# Side-chain swaps in a nanobody designed against KNR4

A tryptophan sits in a surface loop of the cell wall assembly/cell proliferation coordinating protein KNR4 from *Rubinisphaera brasiliensis*. With a neighbouring isoleucine, it marks the site addressed here by a 123-residue nanobody. All structures and outcomes that follow are computed, and none is a measurement of affinity.

Target sequence, possibly one domain of the protein: MELLPRINEYWKSEGLELNPPATSAEIDEFATRHGLALPEDFRAFYEYCDGSVGMDEALNEFWPLSEIDTVPAKLSDFCGIPDYSAISRHLPDARNYFVFADHSIWACVYAIRLTQDGNAGNPVIVINNGRSYDTVADSFTGFWNKYLAMSGEIFL

Starting nanobody: QVQLQESGGGLVQAGSSLRLACAATGSTFNIEAMGWYRQAPGKQRGMVAIISSKGRSVYADSVKGRFTISRDNAKNTVYLQMNSLKPEDTATYYCHAGVRIGPYSPGRYDHYWGQGTQVTVSS

A model of the two together, with the target as the first chain:
């Protein structure tokens, strides 16, 4: 069973719809704007769908490319709680982590490491405060496999 | 634009129950979810339970099976039924509301917080 169809089947069972696919031009513009060499699994996901329409049963929302940006860009301007404002001081290479989803209306966020040359892998982290983070997967594919295995409850 | 008022906290013995309430007033039309966070001295606020406008709920592992969140949409009020309380549940409990910022900006919310209500569980 291919991963992307499995995500679609799970989202259907949750009453969640797919956003239409991002175009190759939109994905290339995202990569160029940020100076990135996108891993194939990240690109394949957005070629399949541009995130979710709404939240799943576990209250995860998966963002379209237009809302994805670096940890400093998304979290330094966050006016609320958790207080994420200091996280860039505690996350090495924070400018290489891109926030792509939130859980329970920003009770935590998920970010993937994306770089200019693809070196040192593409781990996925969870952030729920301004002082620490946890690695939840070693790749985007690993994140989705864990998401499906845990029925969306990756970090609770 | 949204005001949240918590009530129902107090001092109780371990093993007791409490019921917290959080009433939302003001511009409550687009509240996407409401819930409870707690903060013990010297710690950051942590999620306890969240309930969406559609009635879906999630819980922190530390409270699953003991706490139940519910919502009265007519009153814009959420409740937290806290059973089998432990000294570790001692904290200030804050109500939270998330209001979606327009339909074209997924993942973007205004966040509102109450003033907090103290729960103290003695051994």

Numbering is sequential along each chain and follows no antibody scheme. In the starting model, the nanobody's CDR3 lies against target Ile105, Trp106, Glu61 and Glu67, while CDR1 reaches target Met55 and CDR2 covers target Glu57 to Leu59. Every swap is made in the nanobody, and each candidate is compared with the parent sequence, the best design up to that point.

## V58L and P106Q

Val58 in CDR2 rests on target Ala58 and Leu59, and Pro106 in CDR3 on target Pro64. Replacing them with leucine and glutamine is predicted to impair binding severely, and neither swap is kept. The candidate has no reliable placement on the target. Leucine may crowd its neighbours, or glutamine may suit a nonpolar contact poorly, but the effects cannot be separated.

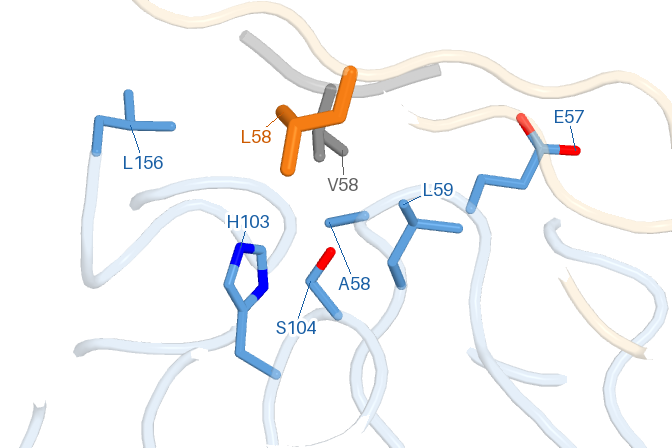
V58L, with the old side chain in gray, the new one in orange and target residues, including Ala58 and Leu59, in blue. Only one of the repeated predictions is pictured each time, with dashes for its possible hydrogen bonds; the text follows the consensus of the predictions, so the two can differ.

## R108P

Arg108 in CDR3 lies against Glu67, on a target helix. With proline here, computed binding goes down sharply, so arginine stays. No dependable complex emerges. Proline restricts the backbone and removes its amide hydrogen, which may distort the loop and matter more than the missing arginine.

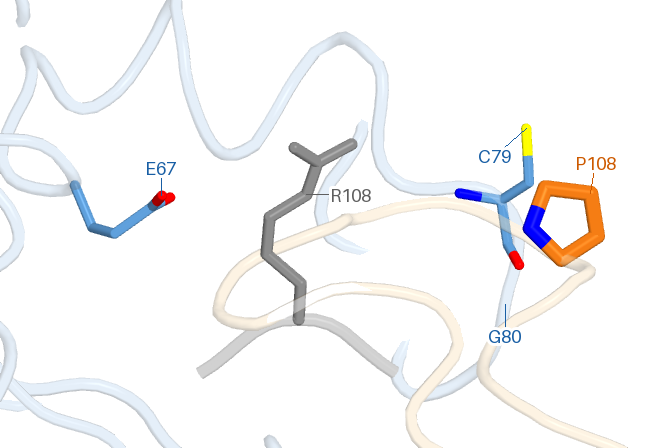
R108P laid onto the parent's pose, near target Glu67, Cys79 and Gly80.

## R56K

Arg56 in CDR2 forms a salt bridge with target Glu57. Predicted binding is essentially unchanged with lysine, and the parent sequence is retained. Lys56 still touches Glu57 but trades the salt bridge for a hydrogen bond to the backbone of target Glu14, suggesting that the ion pair is dispensable.

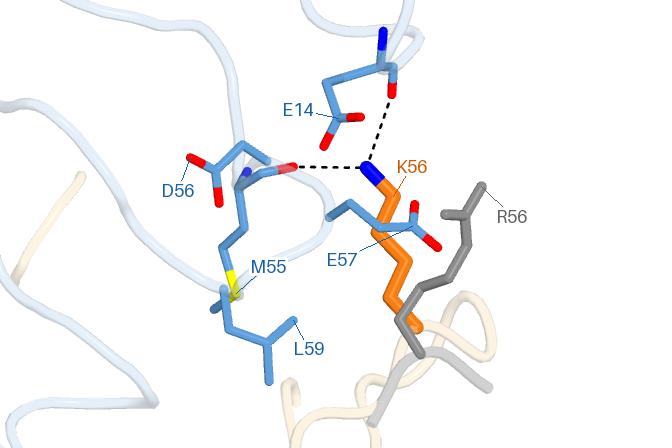
R56K beside target Glu14, Met55 and Glu57.

## E32Y and G107N

Glu32 in CDR1 contacts target Met55, while the backbone of Gly107 in CDR3 hydrogen-bonds to target Trp106. With tyrosine and asparagine in their places, the modelled interaction gets much weaker, and both are discarded. The binding mode becomes uncertain. A backbone this close to the target may leave no room for a side chain, although the bulky tyrosine could equally be responsible.

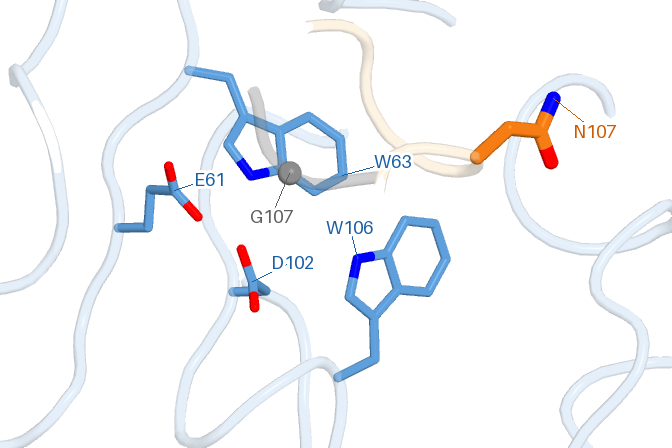
G107N laid onto the parent's pose, among target Glu61, Trp63, Asp102 and Trp106.

## S105I

Ser105 in CDR3 has no consistent contact with the target. Isoleucine is predicted to improve binding, and this candidate becomes the parent sequence. The new side chain lies against target Glu67. Next to it, the nanobody's Tyr104 now meets target Val53 and hydrogen-bonds to target Glu61 and the Gly54 backbone. The branched isoleucine plausibly steadies the loop as well as adding contact surface.

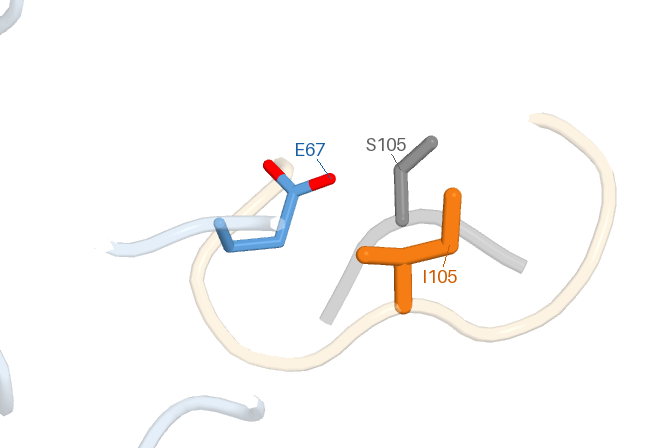
S105I next to target Glu67.

## H111F

His111 in CDR3 sits against target Phe78, Ile105 and Trp106. With phenylalanine, computed binding goes up, and the swap joins S105I in the parent sequence. Phe111 keeps the same partners and the nanobody's Tyr109 gains contact with target Met55, although framework residues Gln44 and Tyr94 lose touch with target Arg131 and Ile81. A wholly nonpolar ring probably suits this hydrophobic cluster better than histidine, whose nitrogens are costly to shield from water.

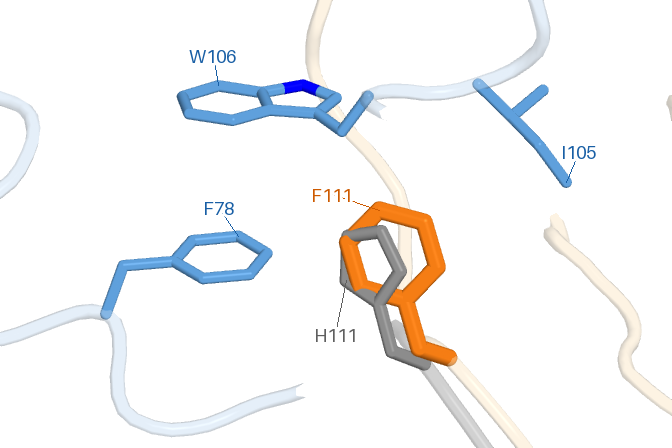
H111F against target Phe78, Ile105 and Trp106.

## P106R

In the current parent sequence, Pro106 nestles against target Glu61, Trp63 and Pro64. Arginine greatly reduces predicted binding and is not adopted. It reaches target Val53 and Glu61 but leaves Trp63 and Pro64. The nanobody's Tyr104 also loses target Val53 and Gly54, and its His96 loses target Ile105. A long, charged side chain seems to fit poorly here, despite the nearby glutamate.

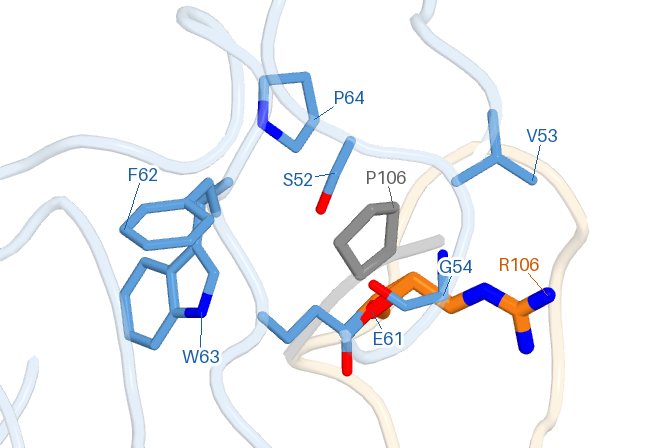
P106R with target Val53, Glu61, Trp63 and Pro64.

## F111W

Phe111 occupies the cluster of target Phe78, Ile105 and Trp106. Enlarging it to tryptophan makes the modelled interaction far weaker, so phenylalanine remains. Trp111 keeps those partners and even hydrogen-bonds to the backbone of target Ile105, but the nanobody's His96 loses contact with that residue. The larger ring may disturb the surrounding fit, though the contacts hardly explain so large a drop.

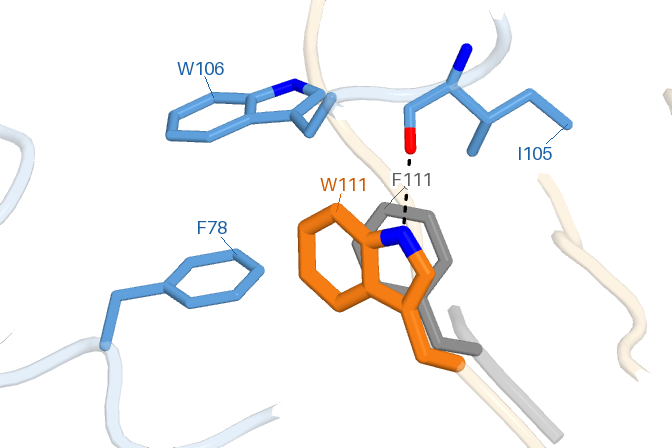
F111W with target Phe78, Ile105 and Trp106.

## R100P and G107A

In CDR3, Arg100 forms a salt bridge with target Glu61, and the Gly107 backbone hydrogen-bonds to target Glu61 and Trp106. Proline and alanine together are predicted to impair binding heavily, and the parent sequence stands. Pro100 has no lasting contact, and Ala107 only grazes the glycine's former partners. Nanobody residues Met47, His96 and Tyr104 lose contacts too. The polar network around Glu61 appears to come apart, and either swap could be the cause.

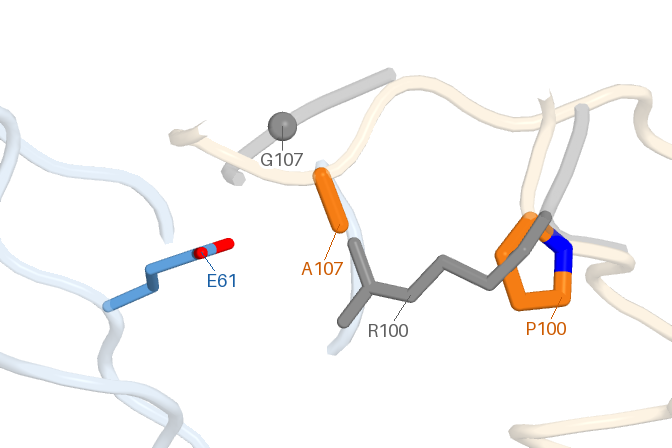
G107A and R100P near target Glu61, with the old binder laid onto the new pose.

## I105R and Y109L

The nanobody's Ile105 touches target Glu67, while Tyr109 lies on target Met55, Ile105 and Trp106 and hydrogen-bonds to target Glu61. With arginine and leucine respectively, computed binding goes down steeply, and both swaps are dropped. No trustworthy pose is found. Leucine lacks both the ring and the hydroxyl of tyrosine, a likely cost, but arginine may also unsettle the loop.

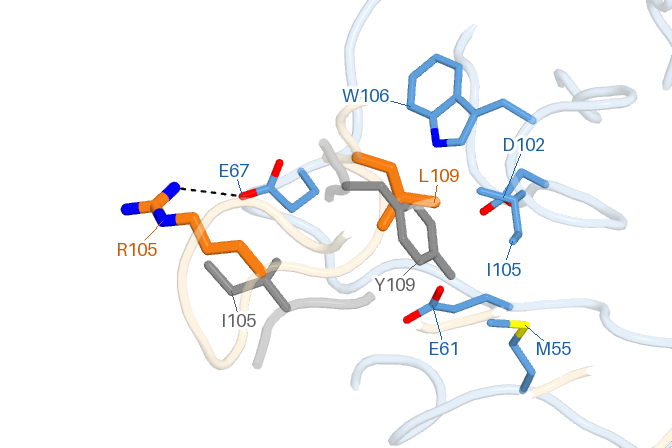
Y109L and I105R with target Met55, Glu61, Glu67, Ile105 and Trp106.

## F111I

Here isoleucine replaces the Phe111 ring that spans target Phe78, Ile105 and Trp106. Predicted binding is reduced, and the swap is set aside. Ile111 reaches only target Ile105, losing both aromatic partners. Hydrophobicity alone seems insufficient: read alongside histidine and tryptophan, this result points to a flat, nonpolar ring of moderate size.

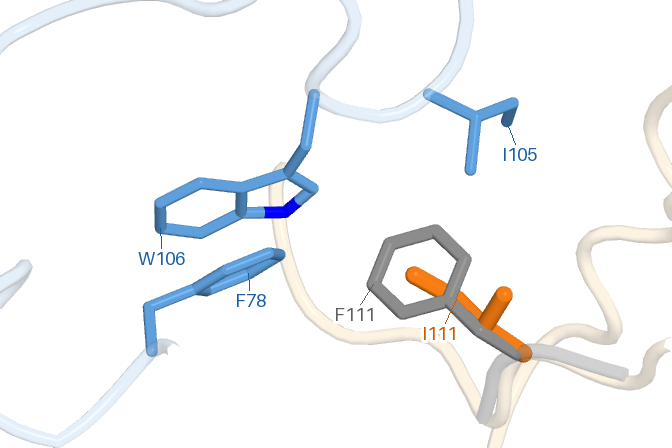
F111I beside target Phe78, Ile105 and Trp106.

## R56G and P106V

Arg56 now lies along target Glu57 and hydrogen-bonds to the backbones of target Glu14 and Met55, while Pro106 meets target Glu61, Trp63 and Pro64. With glycine and valine, the modelled interaction gets stronger, and both enter the parent sequence.

Val106 keeps the proline's partners. Gly56 only brushes target Glu57 and Leu59, but the nanobody's Ser52 gains contact with Leu59. Meanwhile, its Met47 loses target Ala107, and its Tyr104 loses target Val53 and Gly54. Removing the arginine may let CDR2 settle closer, or valine may fit CDR3 better; neither swap can be credited alone.

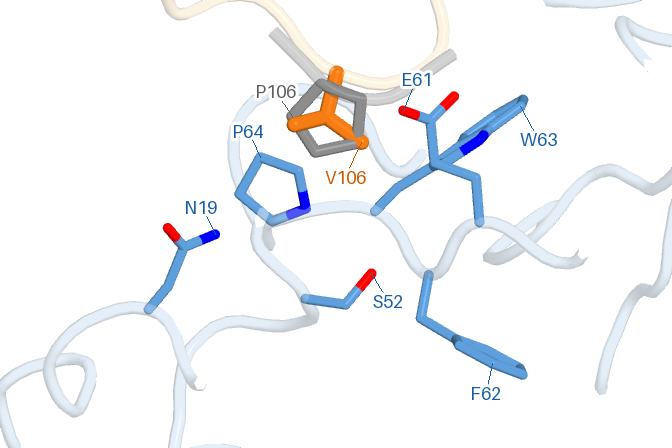
P106V against target Glu61, Trp63 and Pro64.

## E32R

Glu32 in CDR1 still rests on target Met55. Reversing its charge with arginine is predicted to impair binding drastically, so glutamate is retained. The candidate lacks a credible pose. The methionine contact offers no clear explanation, although extra bulk could matter, as it might have for tyrosine at this position.

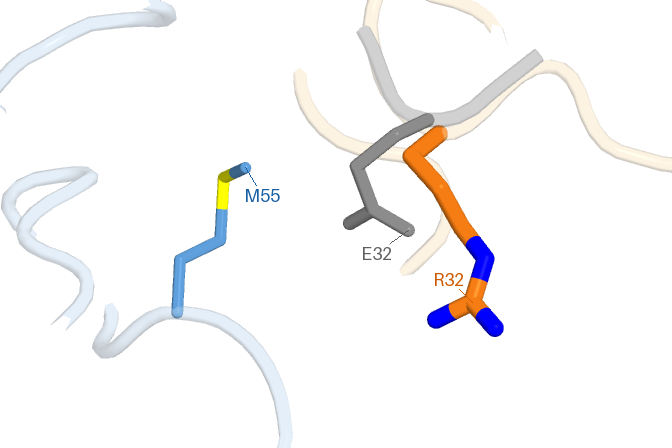
E32R near target Met55.

## A33V and I105V

Ala33 in CDR1 contacts target Ile105, and the nanobody's own Ile105 now only skims target Glu67. With valine at both positions, predicted binding is greatly reduced, and neither is carried forward. Val33 touches target Met55 as well as Ile105, whereas Val105 has no stable partner. Crowding at position 33 is plausible, but the shorter side chain at 105 may contribute.

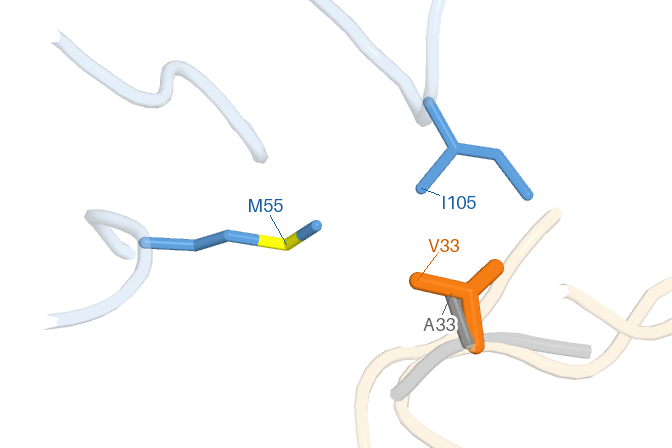
A33V with target Met55 and Ile105.

## V106P and R108T

Val106 contacts target Glu61, Trp63 and Pro64, and Arg108 forms a salt bridge with target Glu67 while lying near the like charge of target Lys74. Proline and threonine leave computed binding about level, and the parent sequence continues.

Pro106 touches only target Pro64, and Thr108 scarcely reaches Glu67. However, the nanobody's Tyr104 regains hydrogen bonds to target Gly54 and Glu61, and its Ile105 settles against Glu67. These gains may offset the losses. Arginine thus appears replaceable, supporting a backbone explanation for the earlier R108P result.

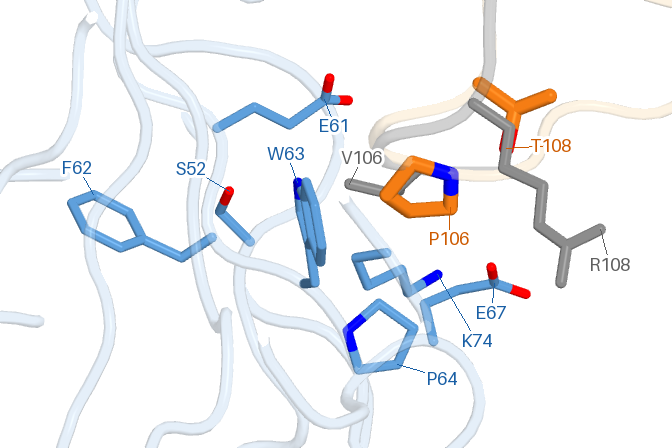
V106P and R108T with target Glu61, Trp63, Pro64, Glu67 and Lys74.

## G56H and Y109W

Gly56 lightly touches target Glu57 and Leu59, while Tyr109 lies on target Ile105 and Trp106 and hydrogen-bonds to target Glu61. With histidine and tryptophan, the modelled interaction gets weaker, and the candidate is passed over. His56 rests on Glu57, but the nanobody's Ser52 loses target Leu59. Trp109 keeps target Glu61 and Ile105 while exchanging Trp106 for Met55. Added bulk at either position could account for the decline.

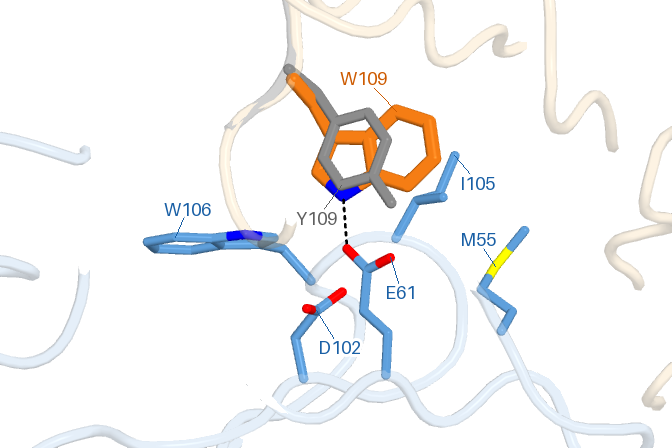
Y109W among target Met55, Glu61, Ile105 and Trp106.

## What the target favors

The best design carries R56G, S105I, P106V and H111F. Its predicted binding is much stronger than that of the starting nanobody, and its interface is modelled with confidence.

Final nanobody: QVQLQESGGGLVQAGSSLRLACAATGSTFNIEAMGWYRQAPGKQRGMVAIISSKGGSVYADSVKGRFTISRDNAKNTVYLQMNSLKPEDTATYYCHAGVRIGPYIVGRYDFYWGQGTQVTVSS

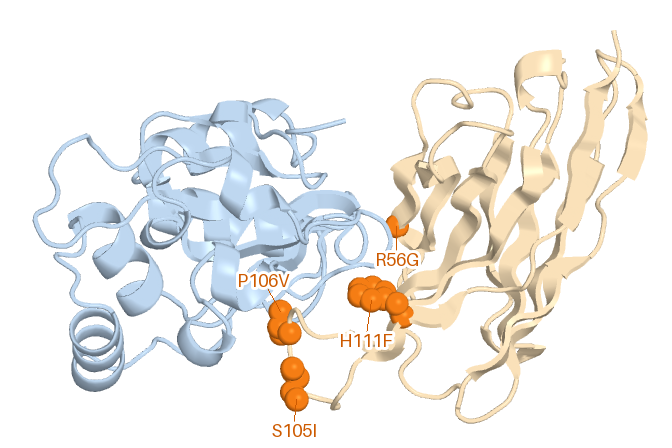
The final complex, with the target in pale blue, the nanobody in pale orange and side chains that differ from the start as orange spheres.

The predictions favor an interface carried mainly by CDR3. Against target Phe78, Ile105 and Trp106, they prefer phenylalanine at nanobody position 111 to histidine, isoleucine or tryptophan. Around target Glu61, they favor keeping Arg100, Gly107 and Tyr109, which supply a salt bridge, a close backbone and a hydrogen-bonding ring, although each is changed only alongside another swap. Position 106 suits a compact, nonpolar valine or proline against target Pro64, and position 105 favors isoleucine over serine.

Outside CDR3, the favored design keeps Glu32 on target Met55, a small Ala33 on target Ile105, and Ile50, Ser52 and Val58 around target Leu59. Framework residues Tyr37, Arg45 and Trp113 meet target Ile81. The salt bridges from positions 56 and 108 appear optional.

The predictions warn against arginine at 32 or 106, proline at 108, and a ring larger than phenylalanine at 111. With less certainty, they also discourage any side chain at 107 and added bulk at 33, 58 or 109.